Changes to a minibinder against Aneurinibacillus cytochrome c-551

The starting design was a 90-residue helical minibinder that rested its first and third helices against cytochrome c-551 from Aneurinibacillus. All structures and binding outcomes described here were predicted by computer, not measured.

Target sequence: MKKMATAGVLLMLALGMTACGGQTAKKPISSDDEVKAALQSRCVMCHGAELKGTGPNPDLTTVGSRLSKEQIKEVLQKGRNGMPGGLVKPEELEVVASYLAKQK

Starting design: GPSPEELEERYQRRILEDRVDFAEEYMERMGEQQGVRPSPRAERRDRREMRRLRREIRRTRLTPREAERLQRENLRLMQRIQHDLLYPDQ

Modelled complex:
């Protein structure tokens, strides 16, 4: 009885925490690994497979040493010479800019 | 259900298609936002190559070797588009 009651409560709590909240809502990308994976399909096309830059496209692995997070958000929203704005979805802007600001 | 190989092939096809779509979006946004366009001849060539690459992605059995080859073609297309925007009279 003790083992069944304890196991049942723990199982119910674990299932409730993982099943209801995470799967029914479409959450934005939230971790650095998820951001890195999402950037692989878009940013690498210009900035290279390791994001180290190519020709006119700057090195993103050190961009946080040159630009603040707010400056990175502005570039992502508005673009700059050679890079159009709007390539990052609005709901991804904060997490992508935060990730890039950490790259030093 | 589908095998792991079939799931991987579907995933690779989606990535390849998304990358051609990105190349087209990049060119269009550069024109709209910054007034930079390839010459008419270069644009026709680049759009013809986009259509060709989309057809090849759709029709090719995507073994790892073929997916890697088409990814390289995607990157070359993107590099050509960016070059055509930067040096439009070539």
């Amino acid at each position: 009885m003790k083992k069944m009651a304890t196991a049942g409560v723990l199982l119910m709590l674990a299932l409730g925490m993982t099943a209801c909240g995470g799967q029914t809502a479409k959450k934005p990308i939230s971790s650095d690994d998820e951001v890195k994976a999402a950037l692989q399909s878009r940013c690498v096309m210009c900035h290279g497979a390791e994001l180290k830059g190519t020709g006119p496209n700057p090195d993103l692995t050190t961009v946080g040493s040159r630009l603040s997070k707010e400056q990175i958000k502005e570039v992502l929203q508005k673009g700059r010479n050679g890079m159009p704005g709007g390539l990052v979805k609005p709901e991804e802007l904060e997490v992508v800019a935060s990730y890039l600001a950490k790259q030093k | 259900g589908p095998s792991p190989e079939e799931l991987e092939e579907r995933y690779q096809r989606r990535i390849l298609e998304d990358r051609v779509d990105f190349a087209e979006e990049y060119m269009e946004r550069m024109g709209e936002q910054q007034g930079v366009r390839p010459s008419p001849r270069a644009e026709r060539r680049d759009r013809r190559e986009m259509r060709r690459l989309r057809r090849e992605i759709r029709r090719t059995r995507l073994t790892p070797r073929e997916a890697e080859r088409l990814q390289r073609e995607n990157l070359r297309l993107m590099q050509r588009i960016q070059h055509d925007l930067l040096y439009p009279d070539q």

On binder helix 1, Arg19 and Phe22 met a helical stretch of the target around Met45, while Tyr26, Arg29, Met30, Gln33 and Gln34 lined the target loop around Pro84. On helix 3, Leu75 and Met78 also lay against target Met45, and Gln82 and Leu86 reached target Asn57 and Pro56, respectively. Each mutant was made from, and compared with, the current lead, which at first was the starting design.

(1) Changing phenylalanine 22 to tyrosine and methionine 78 to glycine was predicted to destabilize the complex greatly. Phe22 had nestled against target Arg42, Met45 and Leu87, and Met78 against target Met45 and Cys46. The mutant could not be placed reliably. Tyrosine adds a hydroxyl to a largely nonpolar contact, while glycine removes a side chain and tends to loosen helices, so either could have been responsible.

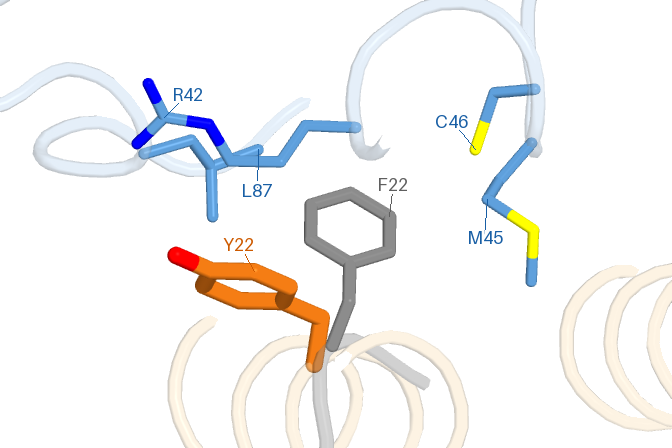
Phenylalanine 22 to tyrosine, overlaid on the earlier design's pose near target Arg42, Met45 and Leu87, with the old side chain gray, the new one orange and target residues blue. Each close-up shows one of several predicted models, with close polar atoms joined by dashes; the description keeps to bonds found in a majority of the models.

(2) With phenylalanine 22 to tyrosine and tyrosine 26 to aspartate, predicted binding was sharply reduced. On helix 1, Tyr26 had covered target Pro84 and hydrogen-bonded to the backbone of target Gly82. No dependable pose emerged, but a short, charged aspartate seemed a poor substitute for an aromatic ring against proline.

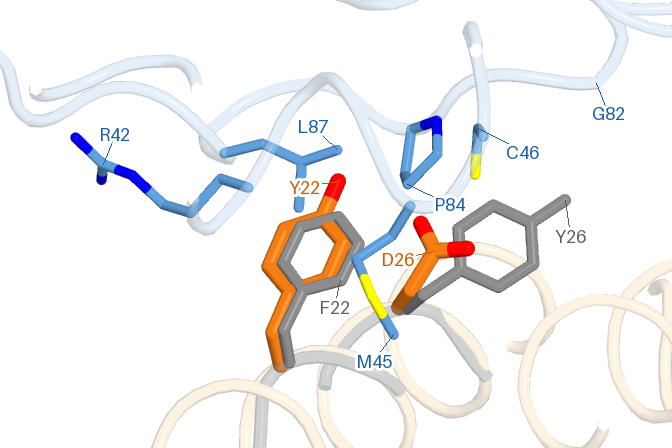
Phenylalanine 22 to tyrosine and tyrosine 26 to aspartate, overlaid on the earlier pose near target Met45, Gly82 and Pro84.

(3) Tyrosine 26 to proline, together with leucine 75 to isoleucine, was predicted to destabilize the complex severely. The binding mode became uncertain. Proline removed the ring that had met target Pro84 and may have kinked helix 1. Isoleucine, which branches close to the backbone, may also have fitted target Met45 less well than Leu75 had.

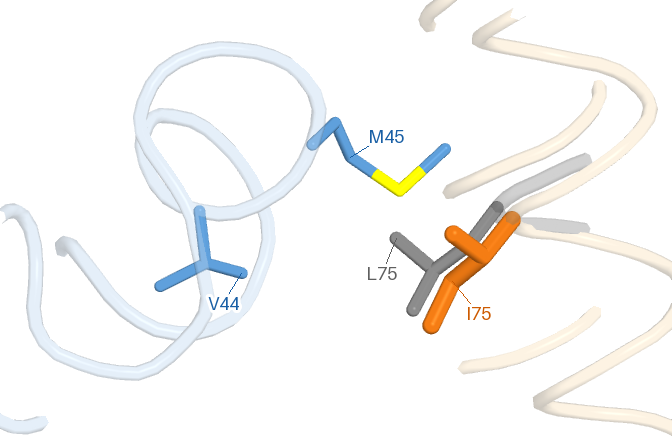
Leucine 75 to isoleucine, overlaid on the earlier pose beside target Val44 and Met45.

(4) Predicted binding fell steeply for tyrosine 26 to aspartate with arginine 29 to glutamine. Arg29, one turn beyond Tyr26, had stretched along target Pro84 and Gly86 and hydrogen-bonded to the backbone of target Gly85. The mutant had no trustworthy placement, perhaps because both side chains were now too short to cover this loop.

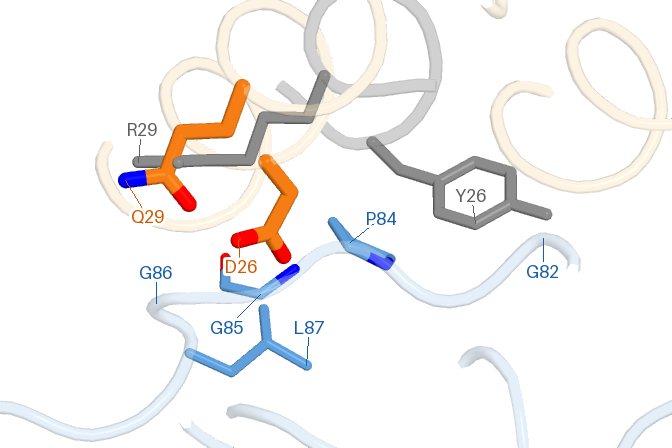
Tyrosine 26 to aspartate and arginine 29 to glutamine, with target Gly82 and the Pro84 to Leu87 stretch.

(5) The mutant combining glutamate 25 to aspartate and leucine 75 to asparagine had reduced predicted binding. Glu25 on helix 1 had only grazed target Gly86 and Leu87, whereas Leu75 had made a nonpolar contact with target Met45. Putting a polar amide beside methionine was a plausible cause, although the pose was too uncertain to confirm it.

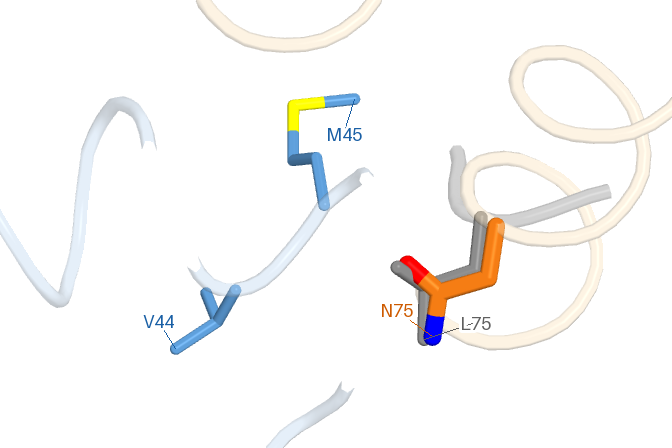
Leucine 75 to asparagine, with target Val44 and Met45.

(6) Phenylalanine 22 to tyrosine and asparagine 74 to glutamine were together predicted to destabilize the complex. Asn74 on helix 3 had merely brushed target Met45, and the new contacts could not be established. Every mutant carrying Tyr22 had lost ground, suggesting that its hydroxyl was unwelcome near target Met45 and Leu87, though that change was never tested alone.

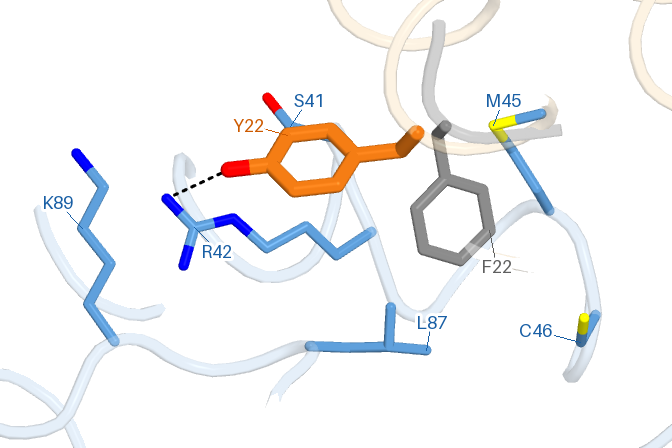
Phenylalanine 22 to tyrosine, with nearby target residues including Arg42, Met45, Cys46 and Leu87.

(7) For phenylalanine 22 to tryptophan with tyrosine 26 to leucine, predicted binding was greatly reduced. Both side chains were hydrophobic, yet the model settled on no clear arrangement. Shape may have mattered: tryptophan could have crowded target Arg42 and Met45, and leucine offered no flat ring to target Pro84.

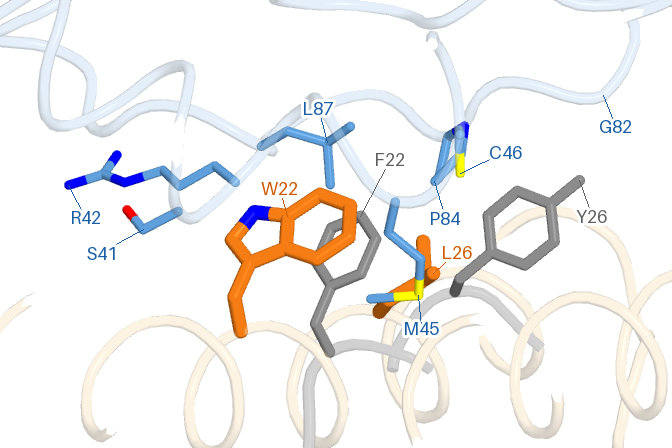
Phenylalanine 22 to tryptophan and tyrosine 26 to leucine, with target Arg42, Met45, Pro84 and Leu87.

(8) Changing glutamine 33 to tryptophan and glutamine 82 to histidine was predicted to destabilize the complex strongly. On helix 1, Gln33 had lain along target Pro84 and Gly85, hydrogen-bonding to the latter's backbone. On helix 3, Gln82 had hydrogen-bonded to target Asn57. Rigid rings may have been unable to reproduce the reach of these flexible amides, but no reliable pose was available to check.

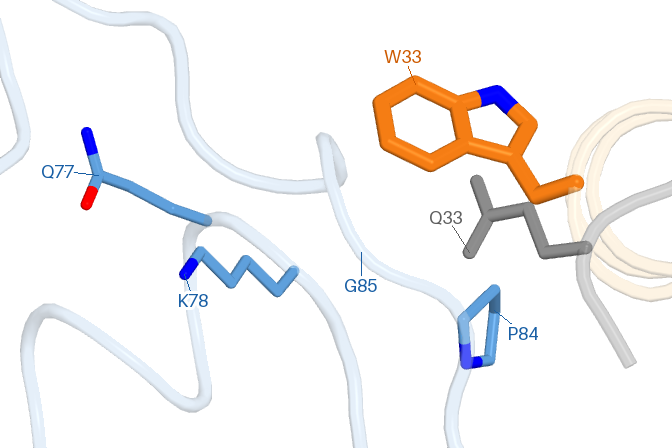
Glutamine 33 to tryptophan, with target Gln77, Lys78, Pro84 and Gly85.

(9) Predicted binding was reduced by glutamate 25 to lysine with arginine 29 to alanine. Lys25 made no persistent contact in place of the faint ones with target Gly86 and Leu87. Ala29 still met target Pro84 but lost the contact with target Gly86 and the hydrogen bond to the target Gly85 backbone. Binder Leu86 also came away from target Pro56. Thinner coverage of both loops probably contributed.

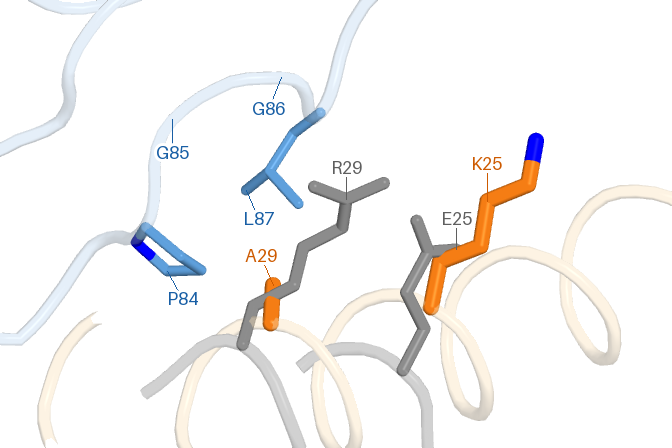
Arginine 29 to alanine and glutamate 25 to lysine, with target Pro84, Gly85, Gly86 and Leu87.

(10) A large drop in predicted binding followed glutamine 33 to tyrosine with glutamine 34 to glutamate. Gln34 had hydrogen-bonded to the backbone of target Arg80, Gly82 and Met83. The mutant's position was unresolved. A negative charge near backbone carbonyls could have been unfavorable, as could a bulky ring where Gln33 had met target Gly85.

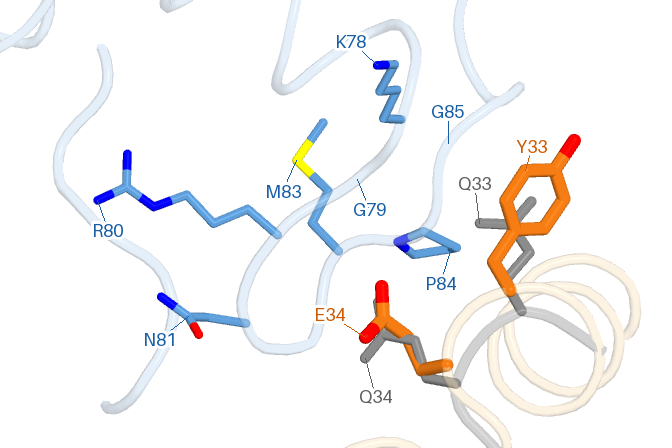
Glutamine 33 to tyrosine and glutamine 34 to glutamate, with target loop residues including Arg80, Met83, Pro84 and Gly85.

(11) Arginine 19 to leucine, paired with phenylalanine 22 to alanine, was predicted to destabilize the complex substantially. Arg19 had hydrogen-bonded to the backbone of target Gln40 and leaned on target Met45. Leucine's side chain cannot form that bond, and alanine lacks the ring of Phe22. No convincing pose remained, possibly because too little held the target helix.

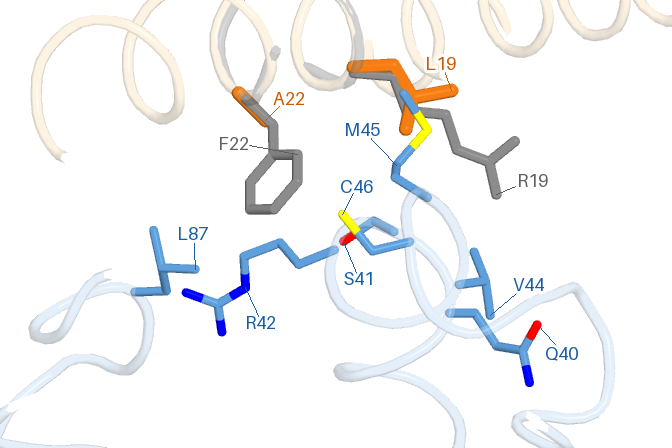
Arginine 19 to leucine and phenylalanine 22 to alanine, overlaid on the earlier pose near target Gln40, Arg42, Met45 and Leu87.

(12) With arginine 19 to glutamate and glutamine 33 to lysine, predicted binding was again much reduced, and the docking was ambiguous. Glutamate cannot ordinarily donate a hydrogen bond, as Arg19 presumably had to the backbone of target Gln40. Lysine, meanwhile, replaced the neutral amide beside target Gly85 with a charge.

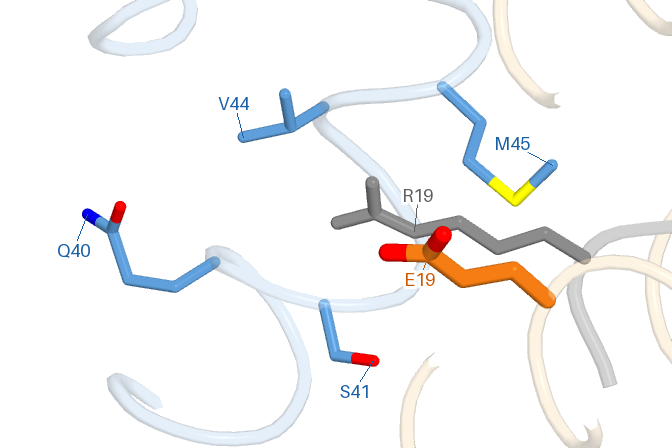
Arginine 19 to glutamate, with target Gln40, Ser41, Val44 and Met45.

(13) Phenylalanine 22 to asparagine and tyrosine 26 to phenylalanine reduced predicted binding. Phe26 kept a ring suited to target Pro84 but lacked the hydroxyl for bonding to target Gly82. The small, polar Asn22 seemed ill matched to target Met45 and Leu87. With the pose in doubt, neither change could be singled out.

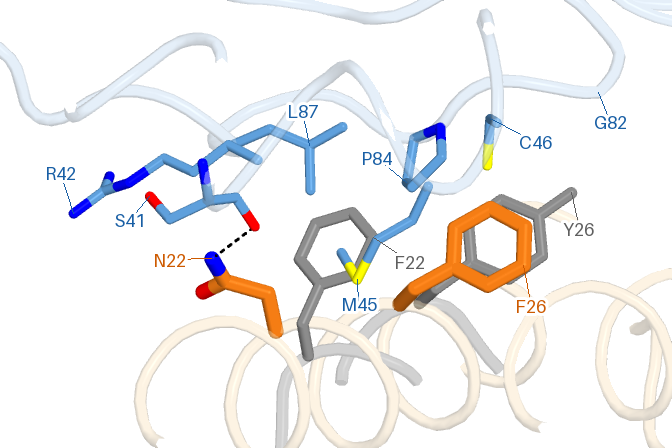
Phenylalanine 22 to asparagine and tyrosine 26 to phenylalanine, with target Met45, Gly82, Pro84 and Leu87.

(14) Changing glycine 31 to arginine and leucine 86 to arginine was predicted to stabilize the complex. Position 31 had no lasting target contact before or after, and Arg86 only skimmed target Pro56, where leucine had sat firmly. Elsewhere, binder Arg19 gained contact with target Ser41, and binder Asn74 settled against target Met45. Contacts at the changed positions did not explain the gain, though replacing glycine may have steadied helix 1. This mutant became the current lead.

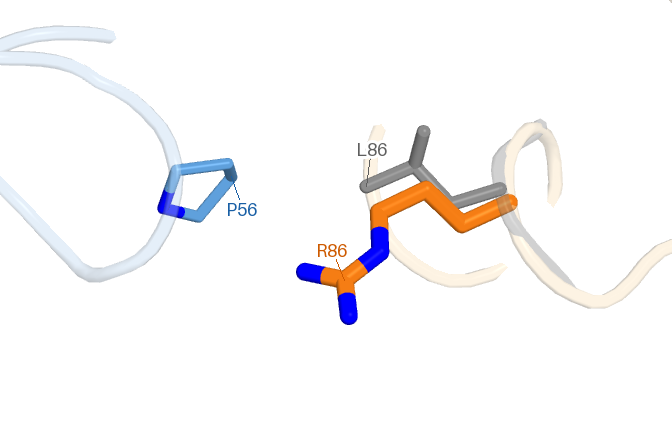
Leucine 86 to arginine beside target Pro56, with the old binder overlaid on the new pose.

(15) Predicted binding was greatly improved by alanine 23 to methionine with glutamine 34 to leucine, both on helix 1. Met23 pressed against target Met45, which alanine had hardly reached. Leu34 gave up the backbone hydrogen bonds of Gln34 and rested on target Gly82. The binder shifted: its Ile15 met target Ala37, Phe22 reached target Cys46, and Glu25 formed a salt bridge with target Arg42. Binder Tyr26 and Met30 lost their respective hydrogen bond and contact with target Gly82, and Asn74 withdrew from target Met45. A closer fit to the target helix apparently outweighed these losses. Both changes were carried forward, their separate effects unknown.

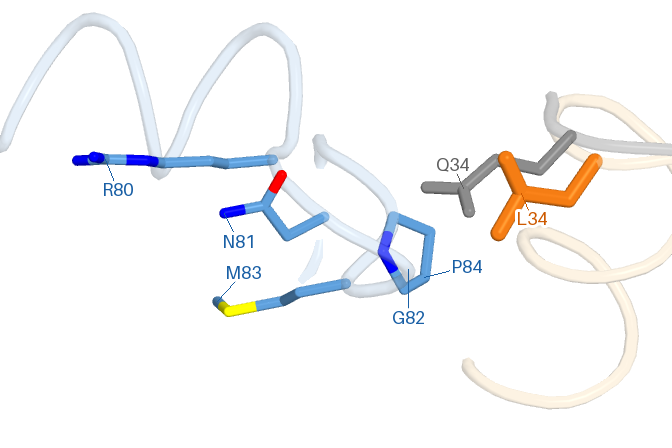
Glutamine 34 to leucine, with the target loop from Arg80 to Pro84.

(16) Glycine 1 to serine with aspartate 46 to alanine left predicted binding essentially unchanged. Neither position, at the amino terminus and in helix 2 respectively, engaged the target consistently before or after, which probably explained the lack of effect. The current lead was retained.

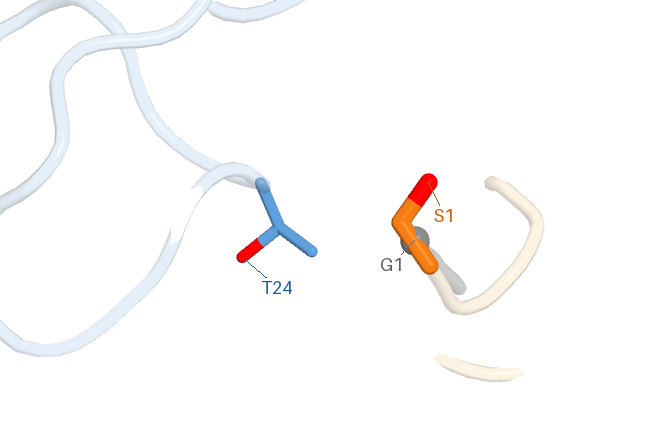
Glycine 1 to serine with target Thr24, the old binder overlaid on the new pose.

(17) Arginine 19 to glutamine and leucine 34 to histidine were predicted to stabilize the complex further. Gln19 preserved the hydrogen bond to the target Gln40 backbone and the contacts with target Ser41 and Met45. Unlike the leucine and glutamate tried there, glutamine can donate a hydrogen bond, so that ability may have mattered more than positive charge. His34 traded the contact with target Gly82 for light touches from target Asn81 to Pro84. Binder Tyr11 gained a hydrogen bond to target Gln40, which may have contributed. Both changes were kept.

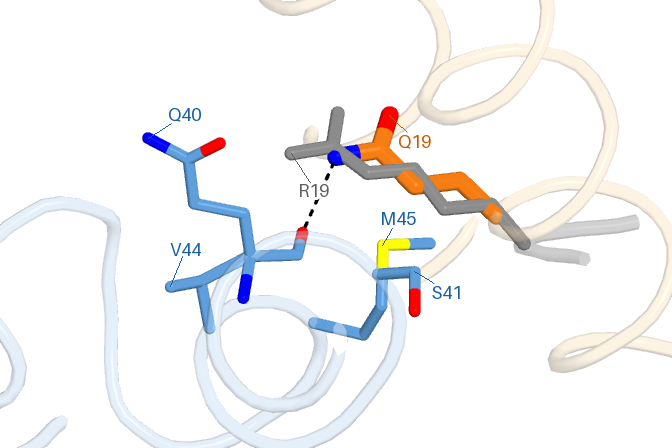
Arginine 19 to glutamine, with target Gln40, Ser41, Val44 and Met45.

Mutant 17 was the best design overall, with a confidently modelled interface and predicted binding far above that of the start. It differed from the starting design by Gln19, Met23, Arg31, His34 and Arg86.

Final design: GPSPEELEERYQRRILEDQVDFMEEYMERMREQHGVRPSPRAERRDRREMRRLRREIRRTRLTPREAERLQRENLRLMQRIQHDLRYPDQ

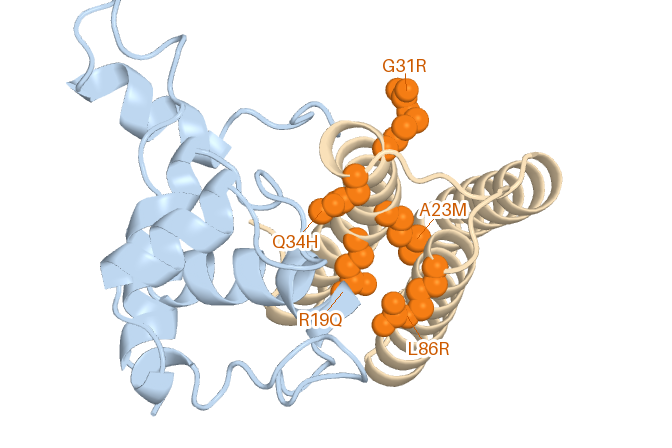
The whole final complex, with the target pale blue, the binder pale orange and side chains that differ from the start as orange spheres.

Because changes came in pairs, the preferences of individual positions remained inferences. The predictions favored a nonpolar surround for target Met45, supplied by binder Phe22, Met23, Leu75 and Met78, with Ile15 extending the interface to target Ala37. They favored a hydrogen-bond donor at binder position 19, directed toward the target Gln40 backbone. Further polar links joined binder Tyr11, Glu25 and Gln82 to target Gln40, Arg42 and Asn57, respectively, and binder Arg86 lay against target Pro56.

Over target Pro84, the predictions favored an aromatic ring at binder position 26, the long side chains of Arg29 and Met30, and Gln33 bonding to the target Gly85 backbone. The binder's hydrogen bonds to target Gly82 were dispensable, and position 34 accepted leucine or histidine. On this evidence, the changes to avoid were making Phe22 smaller, larger or more polar, removing the ring at position 26, shortening Arg29, placing rings or lysine at position 33, introducing acidic residues at 19 or 34, and putting proline or glycine into the contacting helices.